The target is a DUF5680 domain-containing protein from Bacillota.

Target sequence: MITQDRLMQILIKGRYECYARKSTDYNPYVKSDLYDWKFTLPIDNYSFTDAYQGFNPYSGVEYIYVDQIKLPIWSCDYIGYVNLDSIMSAEAIYAFLKEARGIHLMNCQGNLFSDYEYENEFLRYKTYFQGNLAGLLQKEEFFYKNKLVAQQLSAGRLNEQLLRNPSR

Starting minibinder sequence: MSEEEIKEFLETLERIIKRFIRLLKQIWKQFLRDLKEDSPKEALNRFIGSVGDAIESFLASLEMLANQ

Computed backbone of the complex, before any changes:
Amino acid sequence: MITQDRLMQILIKGRYECYARKSTDYNPYVKSDLYDWKFTLPIDNYSFTDAYQGFNPYSGVEYIYVDQIKLPIWSCDYIGYVNLDSIMSAEAIYAFLKEARGIHLMNCQGNLFSDYEYENEFLRYKTYFQGNLAGLLQKEEFFYKNKLVAQQLSAGRLNEQLLRNPSR
Amino acid sequence: MSEEEIKEFLETLERIIKRFIRLLKQIWKQFLRDLKEDSPKEALNRFIGSVGDAIESFLASLEMLANQ
Repeated sequence: MITQDRLMQILIKGRYECYARKSTDYNPYVKSDLYDWKFTLPIDNYSFTDAYQGFNPYSGVEYIYVDQIKLPIWSCDYIGYVNLDSIMSAEAIYAFLKEARGIHLMNCQGNLFSDYEYENEFLRYKTYFQGNLAGLLQKEEFFYKNKLVAQQLSAGRLNEQLLRNPSR
Repeated sequence: MSEEEIKEFLETLERIIKRFIRLLKQIWKQFLRDLKEDSPKEALNRFIGSVGDAIESFLASLEMLANQ
């Protein structure tokens, strides 16, 4: 059975490696048959995966698997976009998104699913959560001069029943 | 440019530079934490990637300032 602390550790490590880390010799994503890109990271007896398609708009899913269980114990689906009428390019907004998420992941100390805000000189990032681990909703909003310029919606869940009855 | 516009530009530039330095300090602290739990190769790869991302963010902010 996975503890909440262990789940947070796996999520923080996986998300940092794939969402917040880019432009290195290590490119975490590879091409995928079902999606455009897929990332996989083994962490002990767990596996963190993320797969997404598109650039703007985009959609994807992250999973966590454990041992030999074929179905994921954690899944989080997401969709996101940048407003095309924005004076900012999608690339600039995604660069800021990477920074905002990276700082949160480095500093959250395991409290990943708590409301968080971050800003630079031009952009403000806000995220907030509803629900619990059985059904967790997250919204990420990006503002330029108080105008919403990008958004991501995410829905995640932990299936603890799969851990208790894996063969069934 | 007016003197007020020059002052605002320089103040924004200063904030961008200060944020970049702050990001590098946080990335260094994360690198030290990673060395305790990961191999040196994994920790260093993450550090290099994070520094690259900070540079990209810094350059993007400079471009936005120049286009205002």

All structures and outcomes here are computed predictions, and none has been tested by experiment.

How does S61F, in the binder's second helix, compare with the starting design?

Prediction: S61F scores below the start, which remains the incumbent. Binder Ser61 only grazes target Asn120, Glu121 and Phe122, and with phenylalanine there the binder cannot be placed reliably. The ring may need more room than this spot offers.

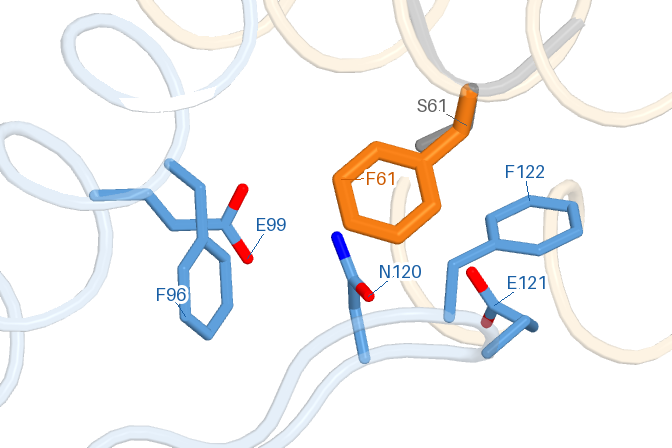
S61F overlaid on the starting pose, with the old side chain gray, the new one orange, and target residues including Asn120, Glu121 and Phe122 blue. Each close-up shows one of several predicted models, with close polar atoms joined by dashes; a bond that most other predictions lack is treated as absent in the text.

What happens when E56R and L65F are made together in the second helix?

Prediction: The modelled interaction gets weaker, and neither swap is kept. In the incumbent, Glu56 forms a salt bridge with target Lys98 and Leu65 rests on target Phe122; the variant has no dependable pose. Charge reversal near the lysine or the bulkier ring could be responsible.

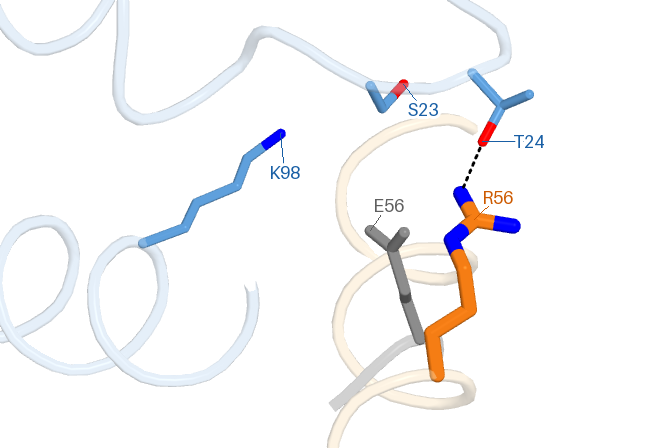
E56R beside target Ser23, Thr24 and Lys98.

What about I16N in the first helix with R46Q in the second?

Prediction: This pair is computed to be unfavorable and is dropped. Binder Ile16 lies against target Glu121 and Phe122, while binder Arg46 pairs with target Glu17, close to the target's positive Lys13 and Arg21. The variant's placement is uncertain. It gives up both a hydrophobic side chain and a charge, and their effects cannot be separated.

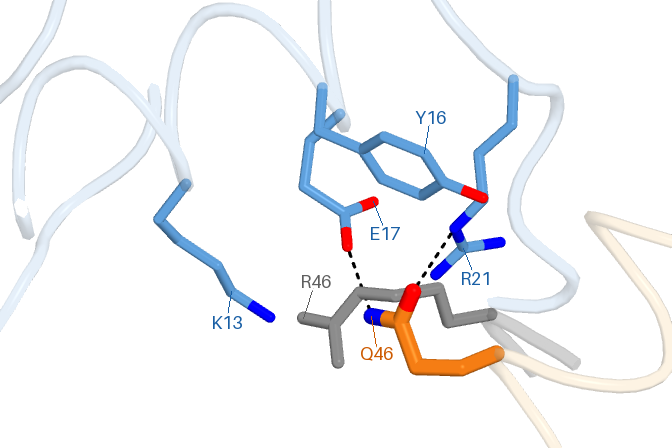
R46Q among target Lys13, Tyr16, Glu17 and Arg21.

How does M64R, near the end of the second helix, fare?

Prediction: M64R scores below the incumbent and is set aside. Binder Met64 nestles among target Met88, Phe122 and Tyr144, whereas the arginine variant finds no convincing fit. This hydrophobic patch probably offers a charged group little in return for the water it must shed.

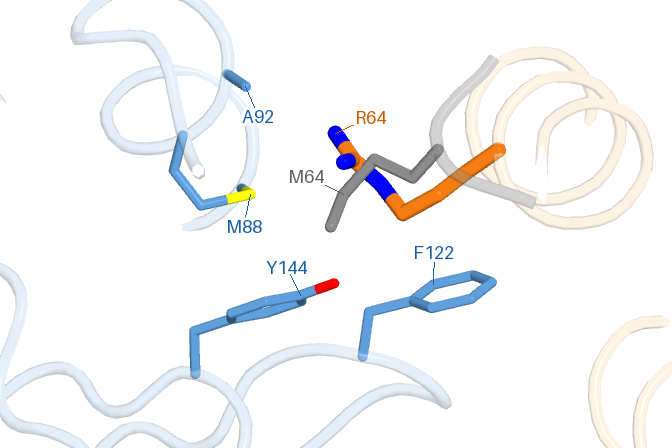
M64R with target Met88, Ala92, Phe122 and Tyr144.

What does I16R do on its own?

Prediction: It weakens the modelled interaction, so the incumbent stays. Arginine could in principle pair with target Glu121, but no reliable complex emerges. Binder Ile16 touches both that glutamate and target Phe122, which suggests that compact nonpolar contact matters more here than an opposite charge.

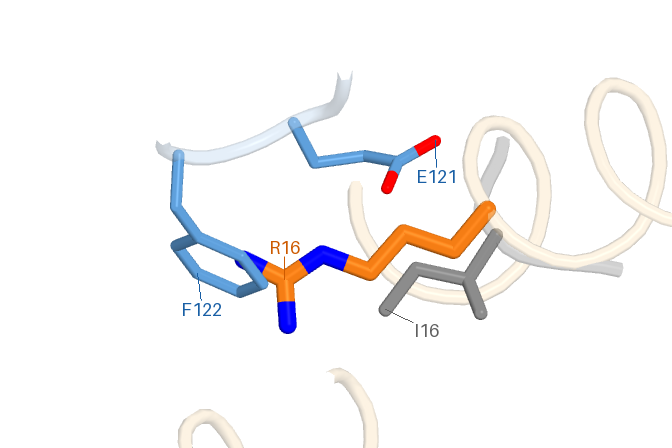
I16R overlaid on the incumbent's pose, by target Glu121 and Phe122.

Where does R19K, in the first helix, stand against the incumbent?

Prediction: R19K scores below it and is not kept. Binder Arg19 forms salt bridges with target Glu99 and Glu121 and leans on target Asn120. Lysine preserves the charge, yet the pose becomes uncertain. Arginine's broad guanidinium group can probably span the glutamates in a way that lysine's amine cannot.

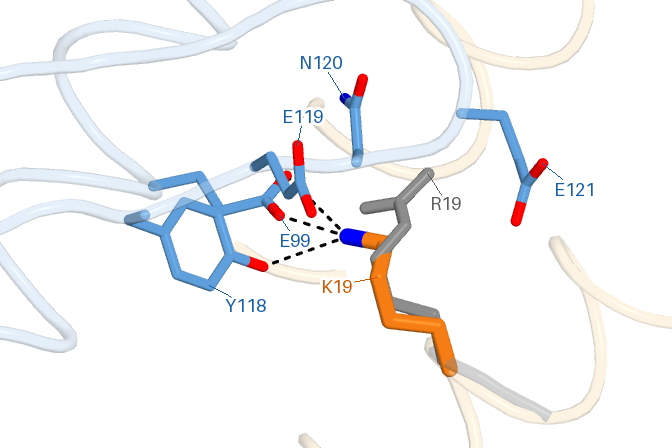
R19K near target Glu99, Asn120 and Glu121.

What follows from combining R33K in the first helix with R46A in the second?

Prediction: The variant scores about level with the incumbent, which stays. Binder Arg33 hydrogen-bonds to the backbone of target Met106, while Lys33 has no lasting partner. Binder Ala46 gives up the salt bridge to target Glu17 and only brushes target Arg21, which now pairs with binder Asp34. Binder Gln30, Asp38 and Ser50 also lose contacts. The new bridge and reduced charge repulsion may offset these losses.

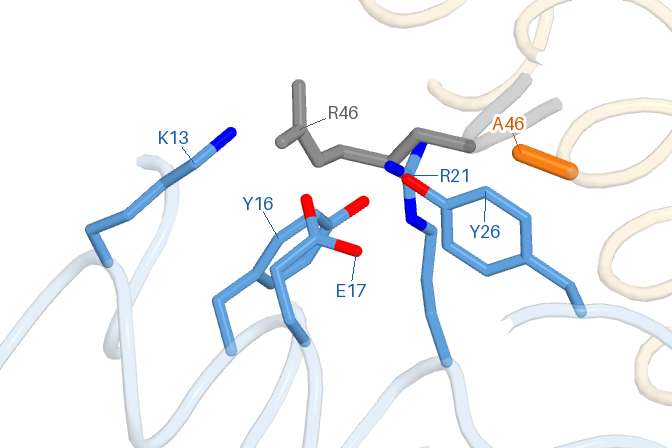
R46A with target Lys13, Tyr16, Glu17 and Arg21.

What is the effect of Q68I, at the binder's C-terminus?

Prediction: The modelled interaction is essentially unchanged, and the swap is not adopted. Binder Gln68 touches target Phe122 and hydrogen-bonds to target Tyr144. Isoleucine keeps only the Phe122 contact, and binder Thr12 now reaches that ring too. The terminal hydrogen bond appears dispensable.

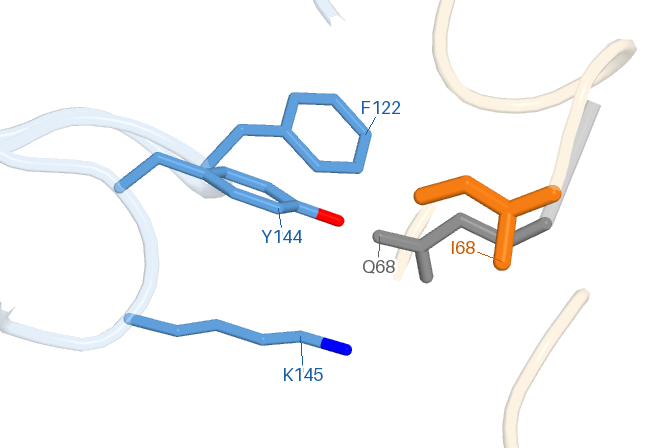
Q68I beside target Phe122, Tyr144 and Lys145.

How does the second helix respond to S61L?

Prediction: S61L is computed to be unfavorable, and serine stays. The light contact of binder Ser61 with the target's Asn120 to Phe122 loop gives way to an unresolved placement. Since leucine and phenylalanine both score lower, the position seems to need something small, or perhaps polar.

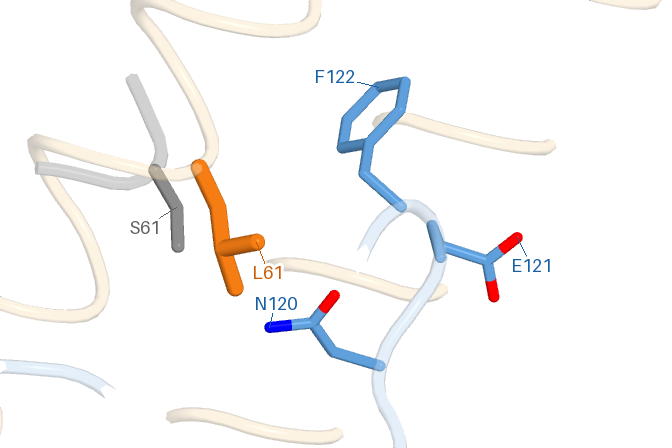
S61L next to target Asn120, Glu121 and Phe122.

What do R46L and the terminal swap Q68H do together?

Prediction: They score about the same as the incumbent and are not carried forward. Binder Leu46 rests against target Arg21 without the old bridge to target Glu17, and binder His68 keeps a hydrogen bond to target Tyr144 but leaves Phe122. Binder Asp34 again pairs with target Arg21, while binder Ile16, Gln30 and Asp38 shed contacts. Gains and losses seem to cancel.

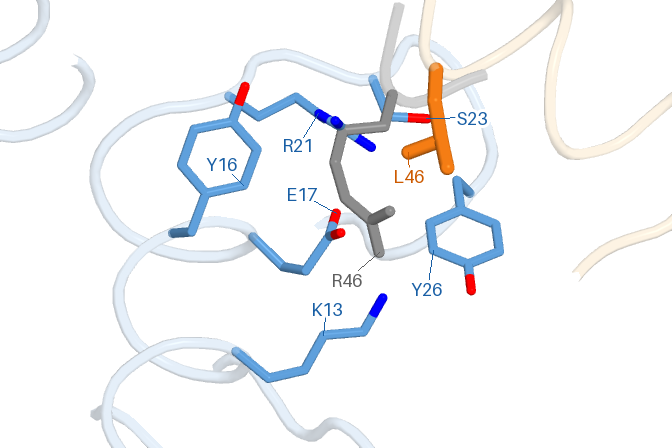
R46L among target Lys13, Tyr16, Glu17 and Arg21.

What comes of I27L, in the first helix?

Prediction: The modelled interaction gets stronger, and this variant becomes the incumbent. Binder Ile27 scarcely reaches target Met106, whereas Leu27 settles against it. The two side chains are the same size, so moving the branch farther from the backbone probably gives a better hydrophobic fit.

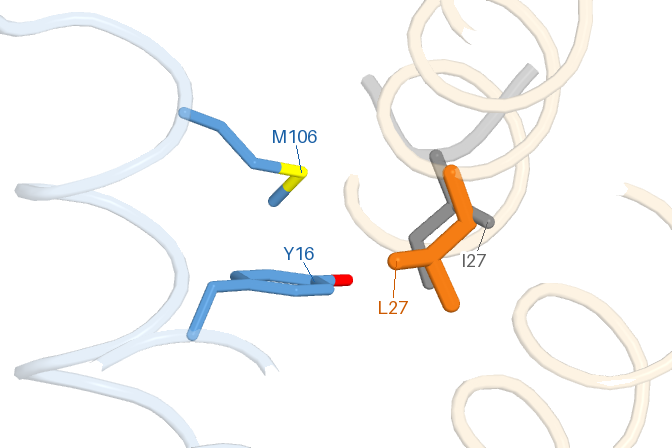
I27L with target Tyr16 and Met106.

How do R15K in the first helix and S57D in the second fare on this background?

Prediction: The pair scores far below the incumbent and is discarded. Binder Arg15 lies along target Glu121, and binder Ser57 hydrogen-bonds to target Glu99; the variant has no trustworthy pose. An aspartate facing that glutamate would plausibly be repelled, although R15K may contribute as well.

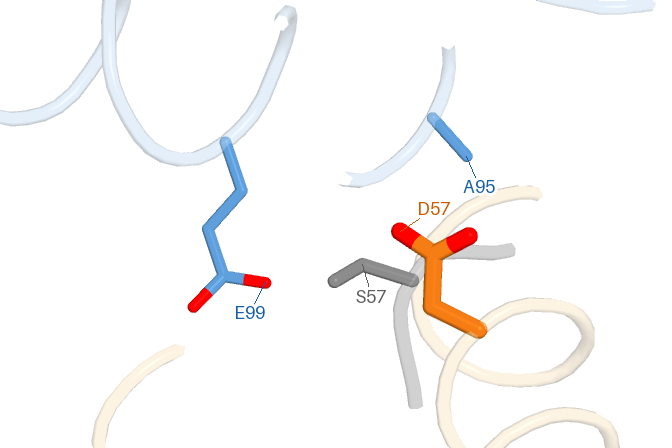
S57D by target Ala95 and Glu99.

What happens with S50F and L65P, both in the second helix?

Prediction: The modelled interaction gets much weaker, leaving the incumbent in place. Binder Ser50 hydrogen-bonds to target Tyr16 and binder Leu65 contacts target Phe122, but after the swaps the complex is poorly defined. Proline may disturb the end of the helix, and phenylalanine may crowd the tyrosine.

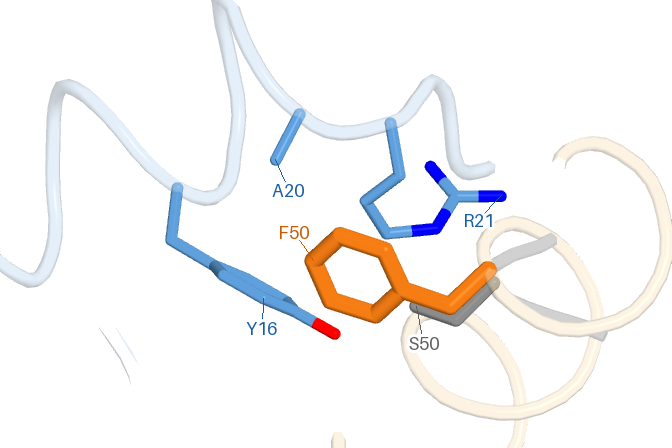
S50F overlaid on the incumbent's pose, near target Tyr16, Ala20 and Arg21.

What results from Q30K in the first helix with M64F in the second?

Prediction: This variant scores far above the incumbent and replaces it. Binder Lys30 keeps the glutamine's contact with target Met106 and adds target Tyr16. Where binder Met64 touches target Met88 and Phe122, Phe64 also reaches Ile87 and Tyr144. Binder Gly49 gains a backbone-to-backbone hydrogen bond with target Lys22, while binder Gln68 leaves target Phe122. An aromatic ring plausibly fills the hydrophobic patch better, but the gain belongs to the pair, as neither swap is tested alone.

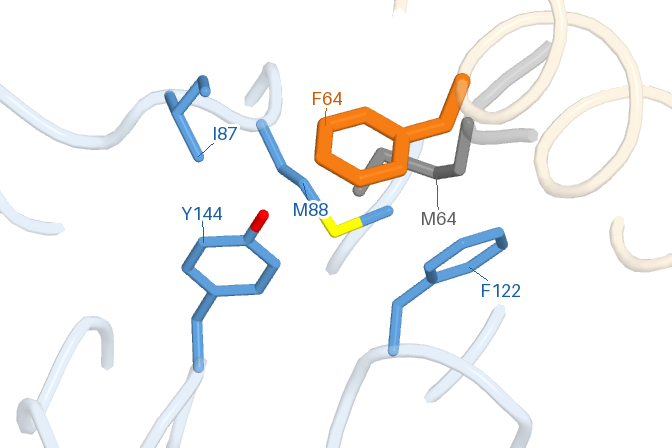
M64F among target Ile87, Met88, Phe122 and Tyr144.

How does T12R, early in the first helix, compare?

Prediction: T12R is computed to be unfavorable and is not kept. Like the threonine, binder Arg12 touches target Glu121 and Phe122, and it adds a salt bridge to Glu121, as does binder Arg15. However, binder Arg19 loses its bridge to target Glu99, and binder Lys41 parts from target Tyr26. Gathering arginines around one glutamate may upset a more useful arrangement.

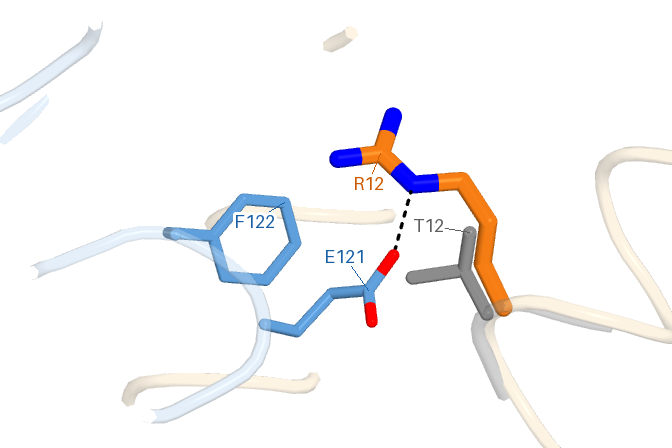
T12R beside target Glu121 and Phe122.

What about R19Y in the first helix together with D53Q in the second?

Prediction: The variant scores far below the incumbent, which stays. Binder Arg19 bridges target Glu99 and Glu121, and binder Asp53 sits against target Arg21 and Lys98; their replacements leave the binder without a clear position. Each swap removes a charge that complements its surroundings. A cost at position 19 would agree with R19K, though its share here is unknown.

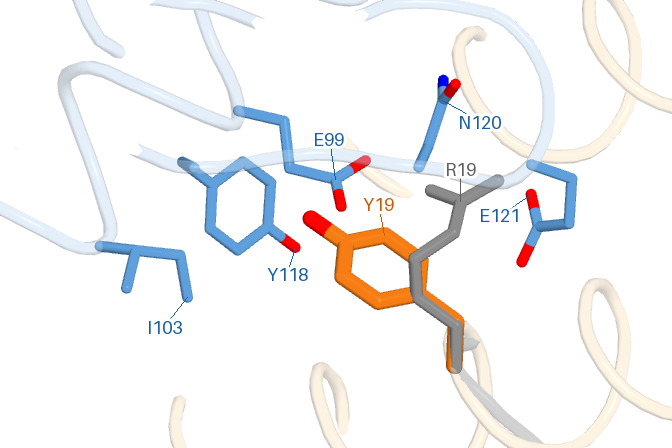
R19Y overlaid on the incumbent's pose, with target Glu99, Ile103 and Glu121.

What is the effect of L27M in the first helix plus K41L in the second?

Prediction: Together they are computed to be strongly unfavorable, and both are dropped. Binder Leu27 contacts target Met106 and binder Lys41 contacts target Tyr26, but neither Met27 nor Leu41 holds a consistent contact. The backbone bond from binder Gly49 to target Lys22 also goes, and binder Phe64 loses target Ile87, suggesting a shift along much of the interface.

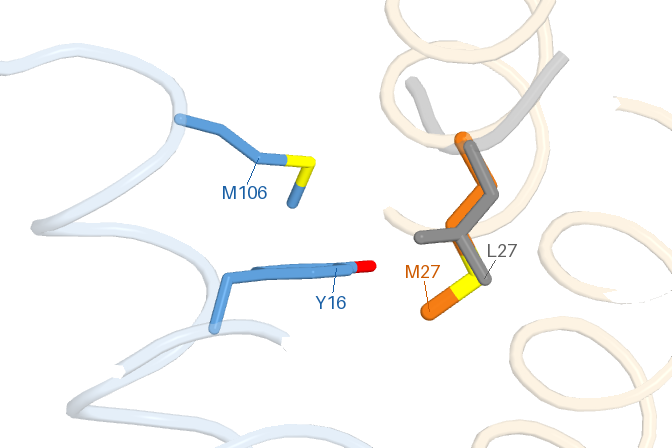
L27M near target Tyr16 and Met106.

How do R46T and E56D, both in the second helix, fare?

Prediction: They strengthen the modelled interaction, making this variant the incumbent. Binder Thr46 stays against target Tyr16 and Glu17, trades arginine's salt bridge with Glu17 for a hydrogen bond, and removes a positive charge near target Lys13. Binder Asp56 keeps the salt bridge that Glu56 by now makes with target Lys22, and rests on that lysine instead of target Ala95. Binder Asp53 gains a hydrogen bond to the backbone of target Glu99. Less repulsion and a closer fit may both help, but the swaps are not tested separately.

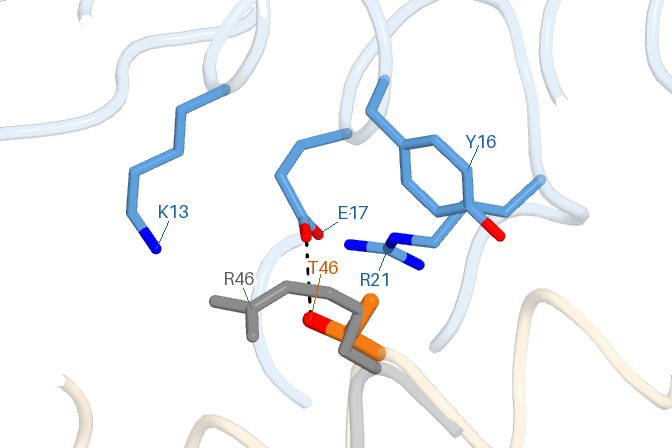
R46T with target Lys13, Tyr16, Glu17 and Arg21.

The best design overall carries I27L, Q30K, R46T, E56D and M64F. It scores far above the start, and its interface is predicted with confidence.

Final sequence: MSEEEIKEFLETLERIIKRFIRLLKQLWKKFLRDLKEDSPKEALNTFIGSVGDAIDSFLASLEFLANQ

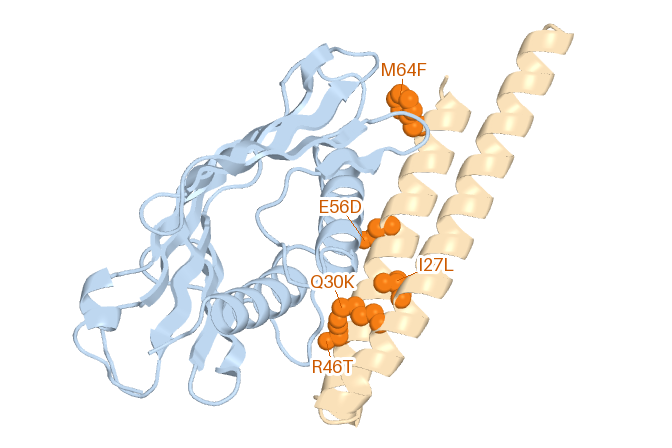
The final complex, with the target pale blue, the binder pale orange and the side chains that differ from the start as orange spheres.

Against this target, the predictions favor well-fitted hydrophobic contact in two places. Binder Phe64 covers the target's Ile87, Met88, Phe122 and Tyr144 patch, with binder Ile16 and Leu65 also meeting Phe122. At target Met106, binder position 27 does better with leucine than isoleucine, and the long side chain of binder Lys30 lies alongside. Of the retained swaps, only I27L is shown to help by itself.

The favored polar contacts depend on shape as well as charge. They include arginine at binder position 19 to span target Glu99 and Glu121, and small hydrogen-bonding side chains at binder positions 46, 50 and 57 for target Glu17, Tyr16 and Glu99, respectively. Aspartates at binder positions 53 and 56 suit the target's basic Arg21, Lys22 and Lys98.

The predictions disfavor bulky hydrophobic residues at binder position 61, arginine at 12, 16 or 64, and lysine at 19. On the less certain evidence of paired swaps, they also argue against an acid at 57, a positive charge at 56, a large ring at 50, proline at 65, and giving up the contacts at 27 and 41. Binder position 68 appears tolerant of change.